Scientist: The target is a DUF1878 family protein from Bacillaceae: MGTDRNETINFHLHLLLKIKEIDQYPFTKLIIEKELTQEEYRNLMQWTDCIHQEFLAQTEEGFLDVTPLLIKFVGMLHYKLEPKQTIEALKKEGYYPSLMEAFLKLPVLRNT

The starting minibinder is: MSKKEKKKKKEIEKYKIMIELAKEMAKKYGVKSKYLEEYDEEVEDADELKELLIKVLREMRKQGLTGIPESLIKFLEEQ

A model of the two together, with the target as the first chain:
Amino acid sequence: MGTDRNETINFHLHLLLKIKEIDQYPFTKLIIEKELTQEEYRNLMQWTDCIHQEFLAQTEEGFLDVTPLLIKFVGMLHYKLEPKQTIEALKKEGYYPSLMEAFLKLPVLRNT
Amino acid sequence: MSKKEKKKKKEIEKYKIMIELAKEMAKKYGVKSKYLEEYDEEVEDADELKELLIKVLREMRKQGLTGIPESLIKFLEEQ
């Protein structure tokens, strides 16, 4: 019974992923498709918010160097999430768009 | 491809990106690491790349690059 319930839930999730409205939420779609747990999601958002606070502090000081911030972001990222795809999804869904844009300008991500 | 093999492939990509970022940091701040010199882009072994990455990050942190937090290094070691 537990295996059948998990299979049914997974089928329903795949049906929901086909609804066109989900394309407006590419980060949410990515979390569902990659089957991240709630704890994995919370960790990602907590680390991303911490990085964003460092980004804001740099901007206020007039010194901006996002390379160490990106190494931190990529390093803490769950292996299921591809770095460039995740950054693009966060930006499109409206999470920290200035930070995500700065990340996407770095050469290491343009070639992925 | 098995689930374990897919995980290792994704980890390889992640570690290579992080090593390239570390190279950019080292160049920008004028630090050197023998482990960055040992980096081979053709390596396709996740454990080997992770071990190299951890050594690079620790060496750079020892040279004063505190933007690389110890918690990140510990996280990578636990993976």

Colleague: All structures and binding outcomes here come from computation, not measurement.

Scientist: What does K10H/L21Y do to the starting binder?

Colleague: The modelled interaction gets much weaker. Both positions are on binder helix 1, where K10 rests on target Y79 and L21 nestles among target L70, I71 and V108. The mutant cannot be placed reliably. Tyrosine may overfill that hydrophobic patch, though either mutation could be responsible.

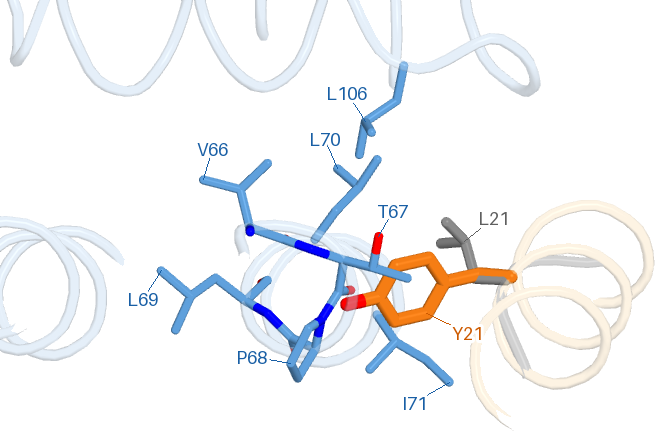
L21Y overlaid on the earlier pose near target L70 and I71, with the old side chain gray, the new orange and target residues blue. In every panel, a dashed line is a polar contact in that particular model; only those that persist from model to model count as bonds in the text.

Scientist: And K14G/E20D?

Colleague: This is expected to be a much weaker binder, with no dependable pose. Binder K14 lies against target V74 and G75 and hydrogen-bonds to the backbone of G75 and L77, while E20 grazes target V108. Glycine probably forfeits the lysine's contacts and loosens the helix.

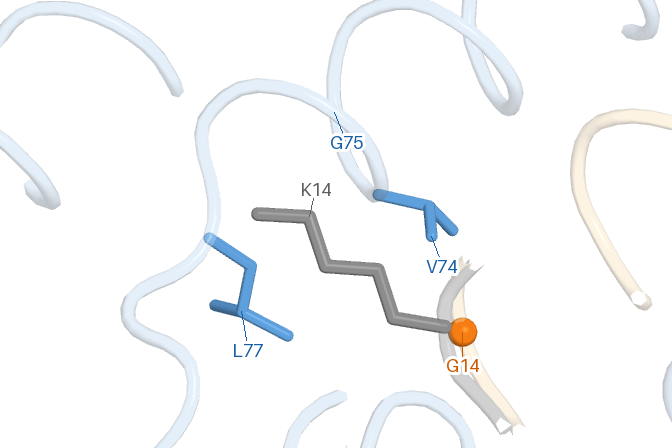
K14G overlaid on the earlier pose, with target V74, G75 and L77.

Scientist: What about L72E, on helix 4?

Colleague: The modelled interaction gets stronger, making this the running best. Position 72 moves from target G75 to K72, whose positive charge may suit glutamate. Binder I68 also gains target P68 and I71, and binder L76 replaces F75 against target G75.

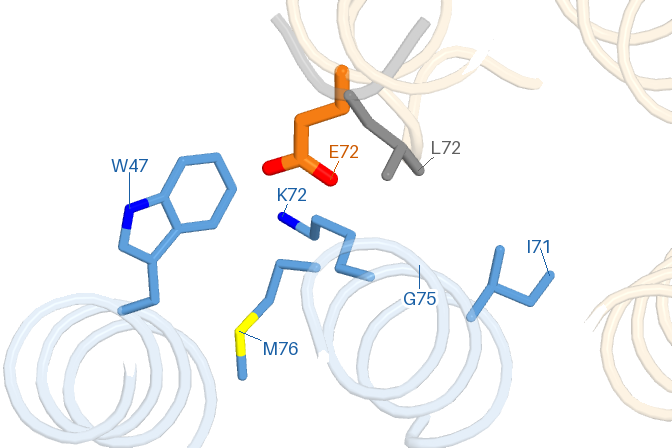
L72E with target W47, I71, K72, G75 and M76.

Scientist: Building on that, how does Y15R/M25N fare?

Colleague: A much weaker binder is expected, and its placement is uncertain. Binder Y15 has no stable target partner, but M25 sits against target P68, where a short, polar asparagine plausibly fits poorly.

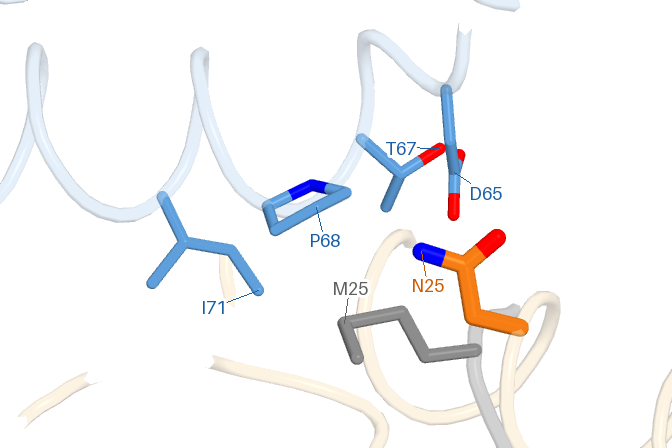
M25N overlaid on the earlier pose near target T67 and P68.

Scientist: And Y29Q/F75Y?

Colleague: The modelled interaction is essentially unchanged, so the running best stays. Position 29 loses its hydrogen bond to target D65, while either ring at 75 meets target M76. A new hydrogen bond from binder K28 to target T67 and a salt bridge from binder E72 to target K72 may compensate.

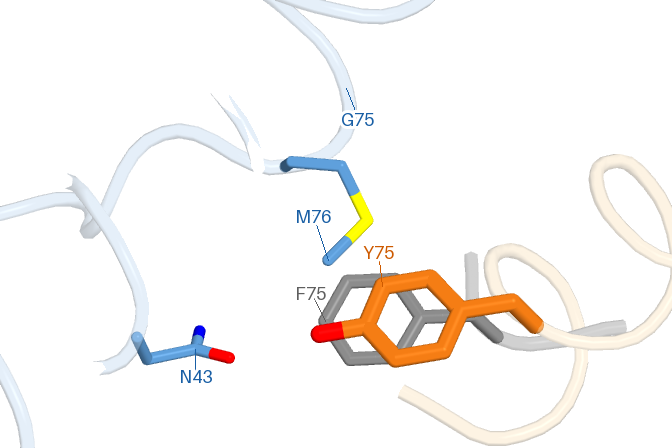
F75Y with target N43, G75 and M76.

Scientist: What happens with K7Y/L21Q?

Colleague: It is expected to bind far more weakly, and no trustworthy pose emerges. Binder K7 leans on target Y79, and L21 on target T67, L70, I71 and V108. Burying glutamine's amide among those mostly nonpolar residues is a likely cost.

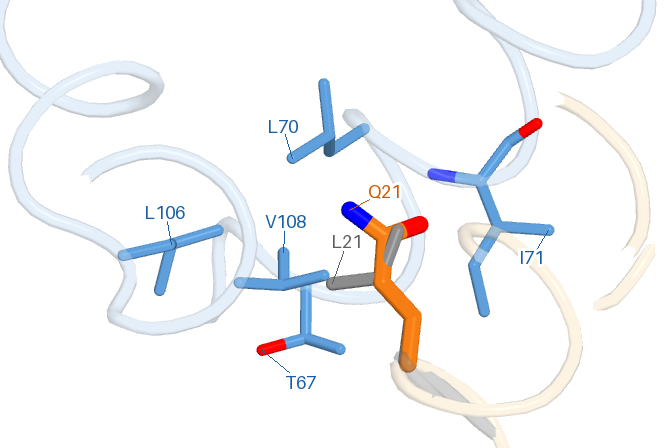
L21Q overlaid on the earlier pose near target L70, I71 and V108.

Scientist: How about E11D/L21V?

Colleague: The modelled interaction weakens greatly, leaving the pose unresolved. Binder E11 only brushes target Y79, so suspicion falls on position 21. Valine is hydrophobic, but shorter than leucine and less comfortable in a helix.

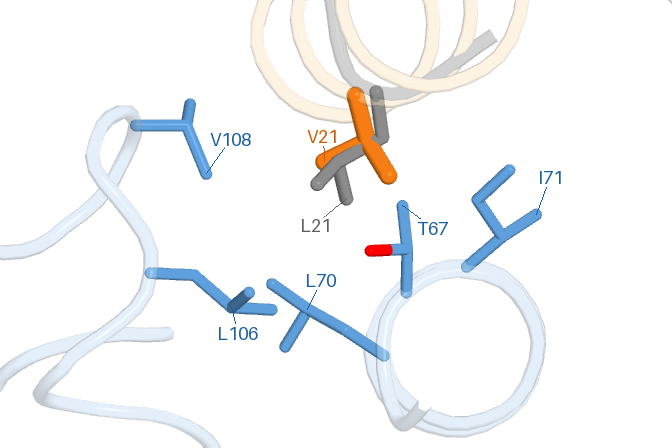
L21V with target T67, L70, I71 and V108.

Scientist: And L21E/A22F?

Colleague: This mutant is expected to be a far weaker binder, without a reliable placement. Glutamate would bring charge into leucine's hydrophobic site, and phenylalanine may crowd the spot where binder A22 just reaches target I71.

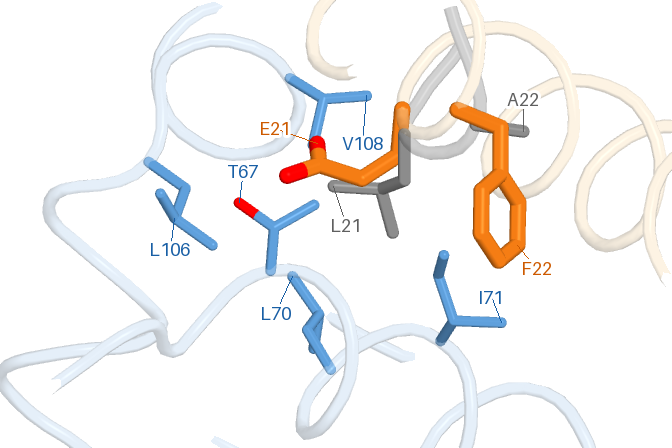
L21E/A22F overlaid on the earlier pose near target L70, I71 and V108.

Scientist: What does M25L/I68Q do?

Colleague: The modelled interaction gets weaker. Binder L25 keeps target P68 and adds T67, but loop residue 68 gives up target P68 and I71 and merely skims K72. Losing that nonpolar packing may be the cost, although neither mutation is tested alone.

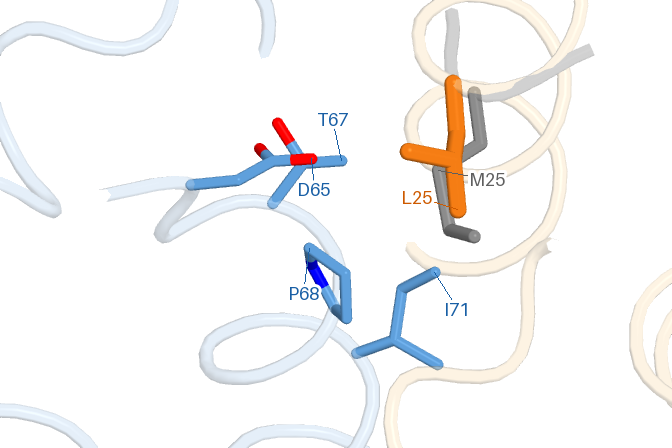
M25L with target D65, T67, P68 and I71.

Scientist: And E20Y/E24I?

Colleague: Expect a much weaker binder, with no clear pose. In the running best, E20 contacts target V108 and E24 grazes target T67 and P107. These modest contacts do not explain so large a drop.

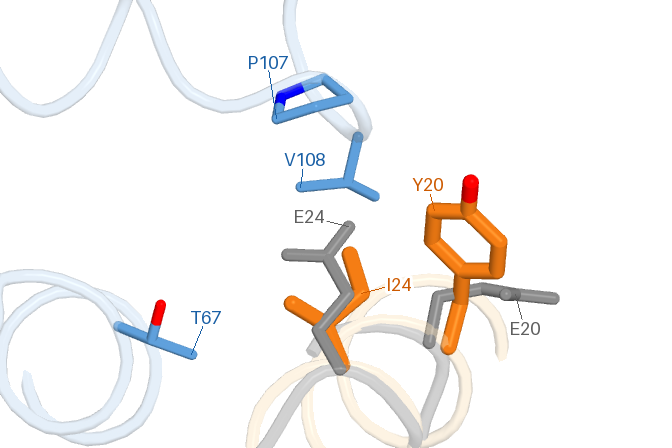
E20Y/E24I overlaid on the earlier pose, with target T67, P107 and V108.

Scientist: What about E24L/Y29N?

Colleague: The modelled interaction becomes much weaker, and the binder shifts. Its L24 now meets target I32 and E33, while N29 hydrogen-bonds to target R5 instead of tyrosine's partner, D65. Since Y29Q loses that bond in a tolerated pair, its loss alone seems insufficient to explain this.

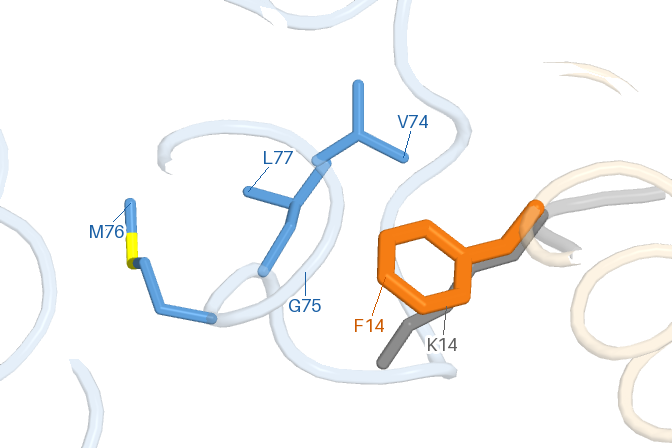
K14F overlaid on the earlier pose, with target V74, G75, M76 and L77.

Scientist: And K14F/A22F, which comes just before E24L/Y29N and starts from the same running best?

Colleague: That too is expected to be a much weaker binder, and it cannot be positioned with confidence. Phenylalanine cannot replace the hydrogen bond from binder K14 to the target G75 backbone, and a ring at 22 may again crowd target I71.

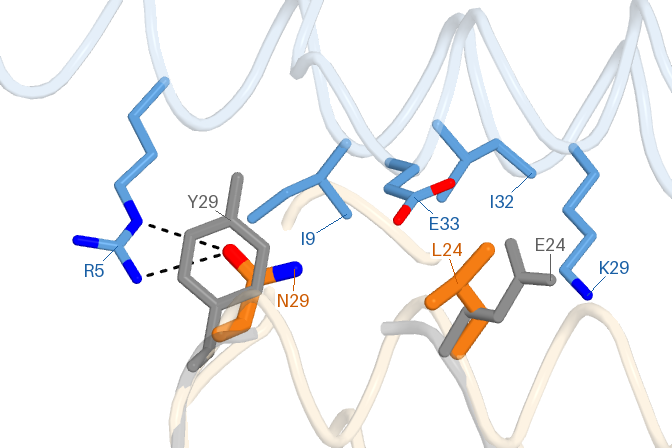
E24L/Y29N, with the old binder overlaid on the new pose near target R5, I9, I32 and E33.

Scientist: How does K10E/K14R do?

Colleague: The modelled interaction gets far weaker. Binder E10 still touches target Y79. Binder R14 keeps target V74 but leaves G75, hydrogen-bonding to the L77 backbone instead. These small rearrangements leave the size of the loss unexplained.

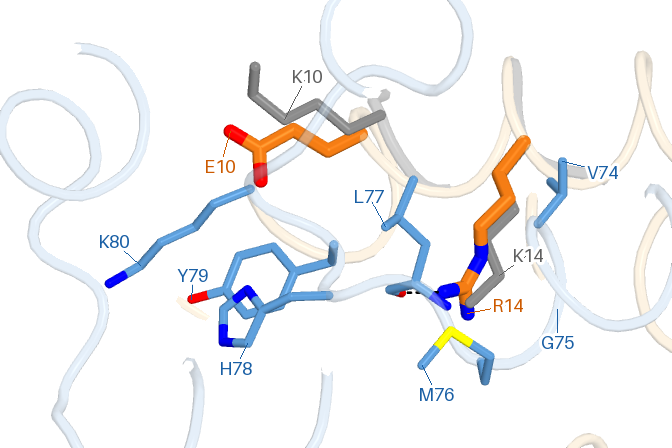
K10E/K14R with target V74, G75, L77 and Y79.

Scientist: And E24M/M25F?

Colleague: Predicted binding is much weaker, with no settled pose. Binder E24 hardly reaches the target, whereas M25 rests on target P68. A rigid ring may fit there less easily than flexible methionine, though position 24 could contribute.

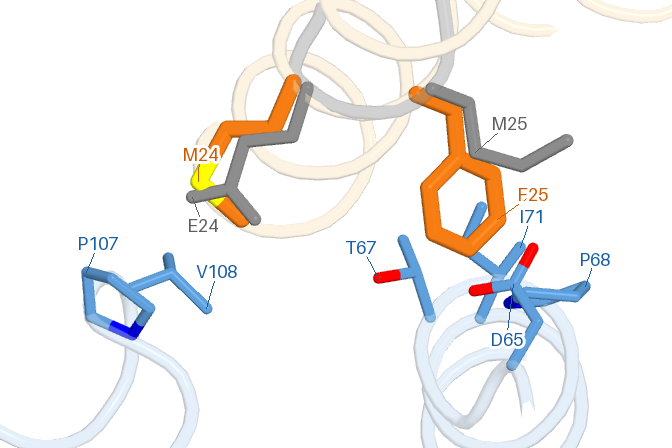
E24M/M25F overlaid on the earlier pose near target T67, P68 and P107.

Scientist: What about K10M/L76I?

Colleague: This is expected to be a stronger binder and becomes the running best. Binder M10 only brushes target Y79, K80 and L81, but it removes a positive charge near target K34. Binder I76 meets target G75 as leucine does. A few contacts elsewhere disappear, so reduced repulsion is plausible, but neither mutation can take sole credit.

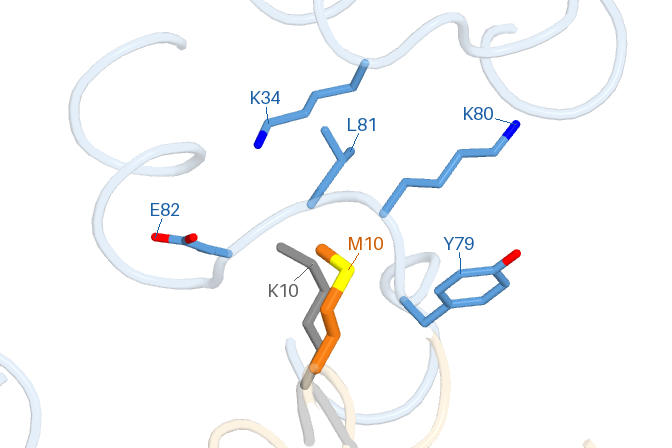
K10M with target K34, Y79, K80 and L81.

Scientist: From there, what does I17D/M25A do?

Colleague: The modelled interaction weakens sharply, and the binder adopts a different pose. Position 17 leaves target P83 and V108 without finding a stable partner, and 25 trades target T67 and P68 for L17. Removing both hydrophobic side chains probably unseats helix 1.

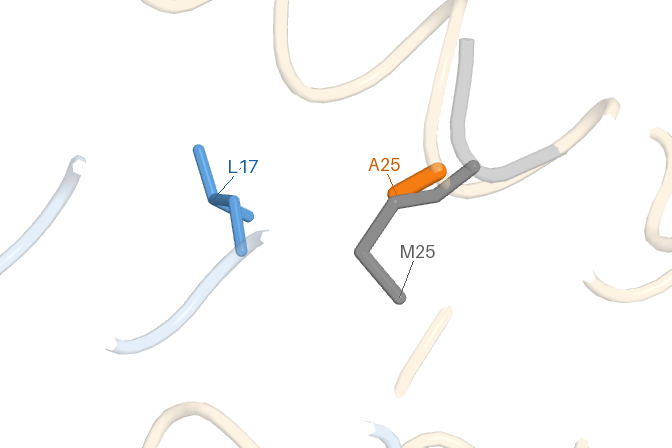
M25A with target L17, the old binder overlaid on the new pose.

Scientist: And M10F?

Colleague: It is expected to be a weaker binder, so methionine stays. The ring settles against target Y79 and K80, binder M18 regains target I71, and binder E72 forms a salt bridge with target K72. Those gains do not account for the decline.

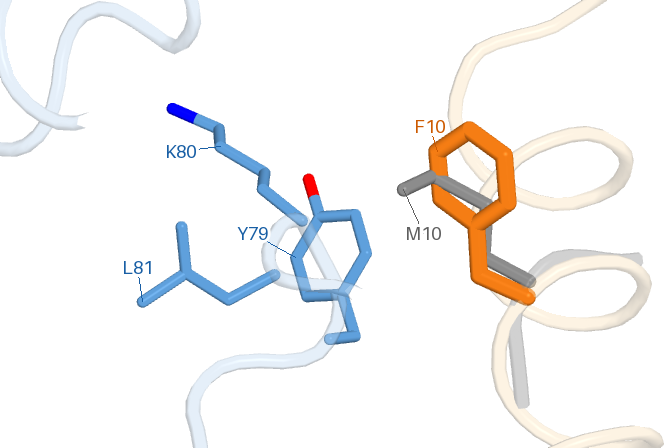
M10F with target Y79, K80 and L81.

Scientist: How about M18F/L21I?

Colleague: The modelled interaction is much weaker, and the pose is uncertain. Binder M18 covers target V74 and G75, beside the patch holding binder L21. Both replacements are hydrophobic, suggesting that shape matters at one or both sites.

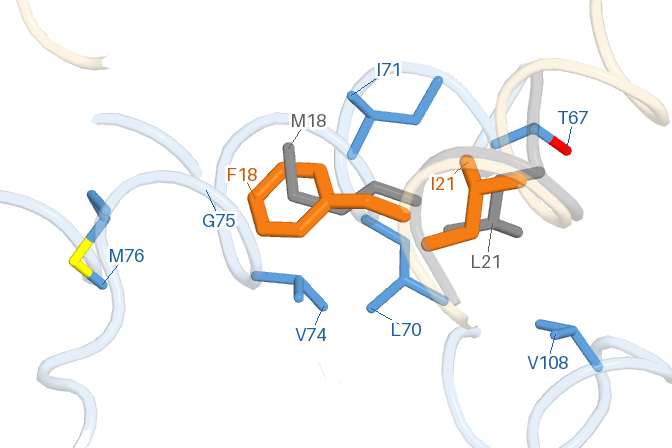
M18F/L21I overlaid on the earlier pose near target L70, I71, V74 and G75.

Scientist: And E13K/E72F?

Colleague: The modelled interaction gets stronger, and both mutations are kept. Binder K13 turns a like-charge approach to target E82 into a salt bridge. Position 72 leaves target W47, its ring now spanning target I71, K72, G75 and M76. Charge matching, broader packing or both could explain the gain.

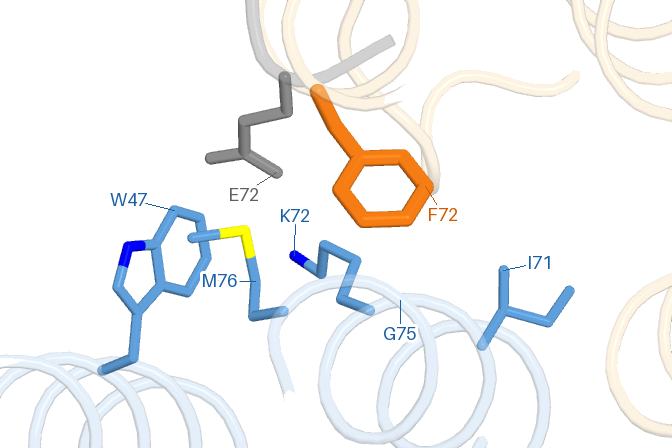
E72F with target W47, I71, K72, G75 and M76.

Scientist: Which design is best overall?

Colleague: The one carrying K10M/E13K/L72F/L76I, expected to be a much stronger binder than the start: MSKKEKKKKMEIKKYKIMIELAKEMAKKYGVKSKYLEEYDEEVEDADELKELLIKVLREMRKQGLTGIPESFIKFIEEQ

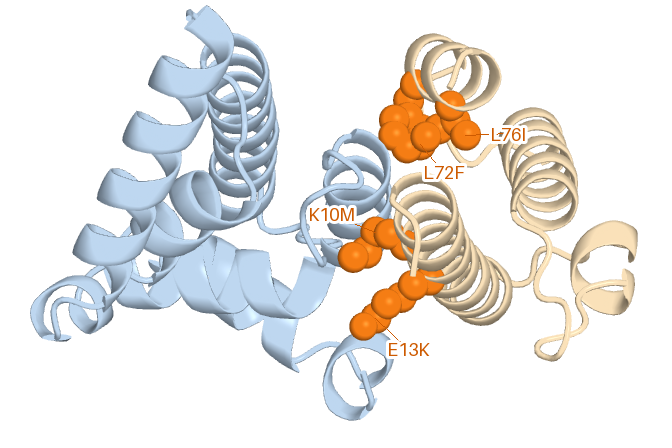
The final complex, with the target pale blue, the binder pale orange and side chains that differ from the start as orange spheres.

Scientist: So what does this target want from a binder?

Colleague: The predictions favor a hydrophobic stripe on helix 1, with I17, M18, L21 and M25 covering the target surface around P68, L70, I71, V74 and V108. Leucine looks safest at 21, since every replacement fares far worse, though always alongside another mutation. The same holds for lysine at 14, which hydrogen-bonds to the target backbone.

Around that stripe, they favor methionine over phenylalanine at 10, and lysines at 13 and 28 facing target E82 and D65. Nonpolar binder I68, F72, F75 and I76 cover the target helix from P68 to M76, although glutamate also beats leucine at 72. The predictions argue against polar residues or bulky rings within the stripe, and against assuming that more contacts mean a stronger binder.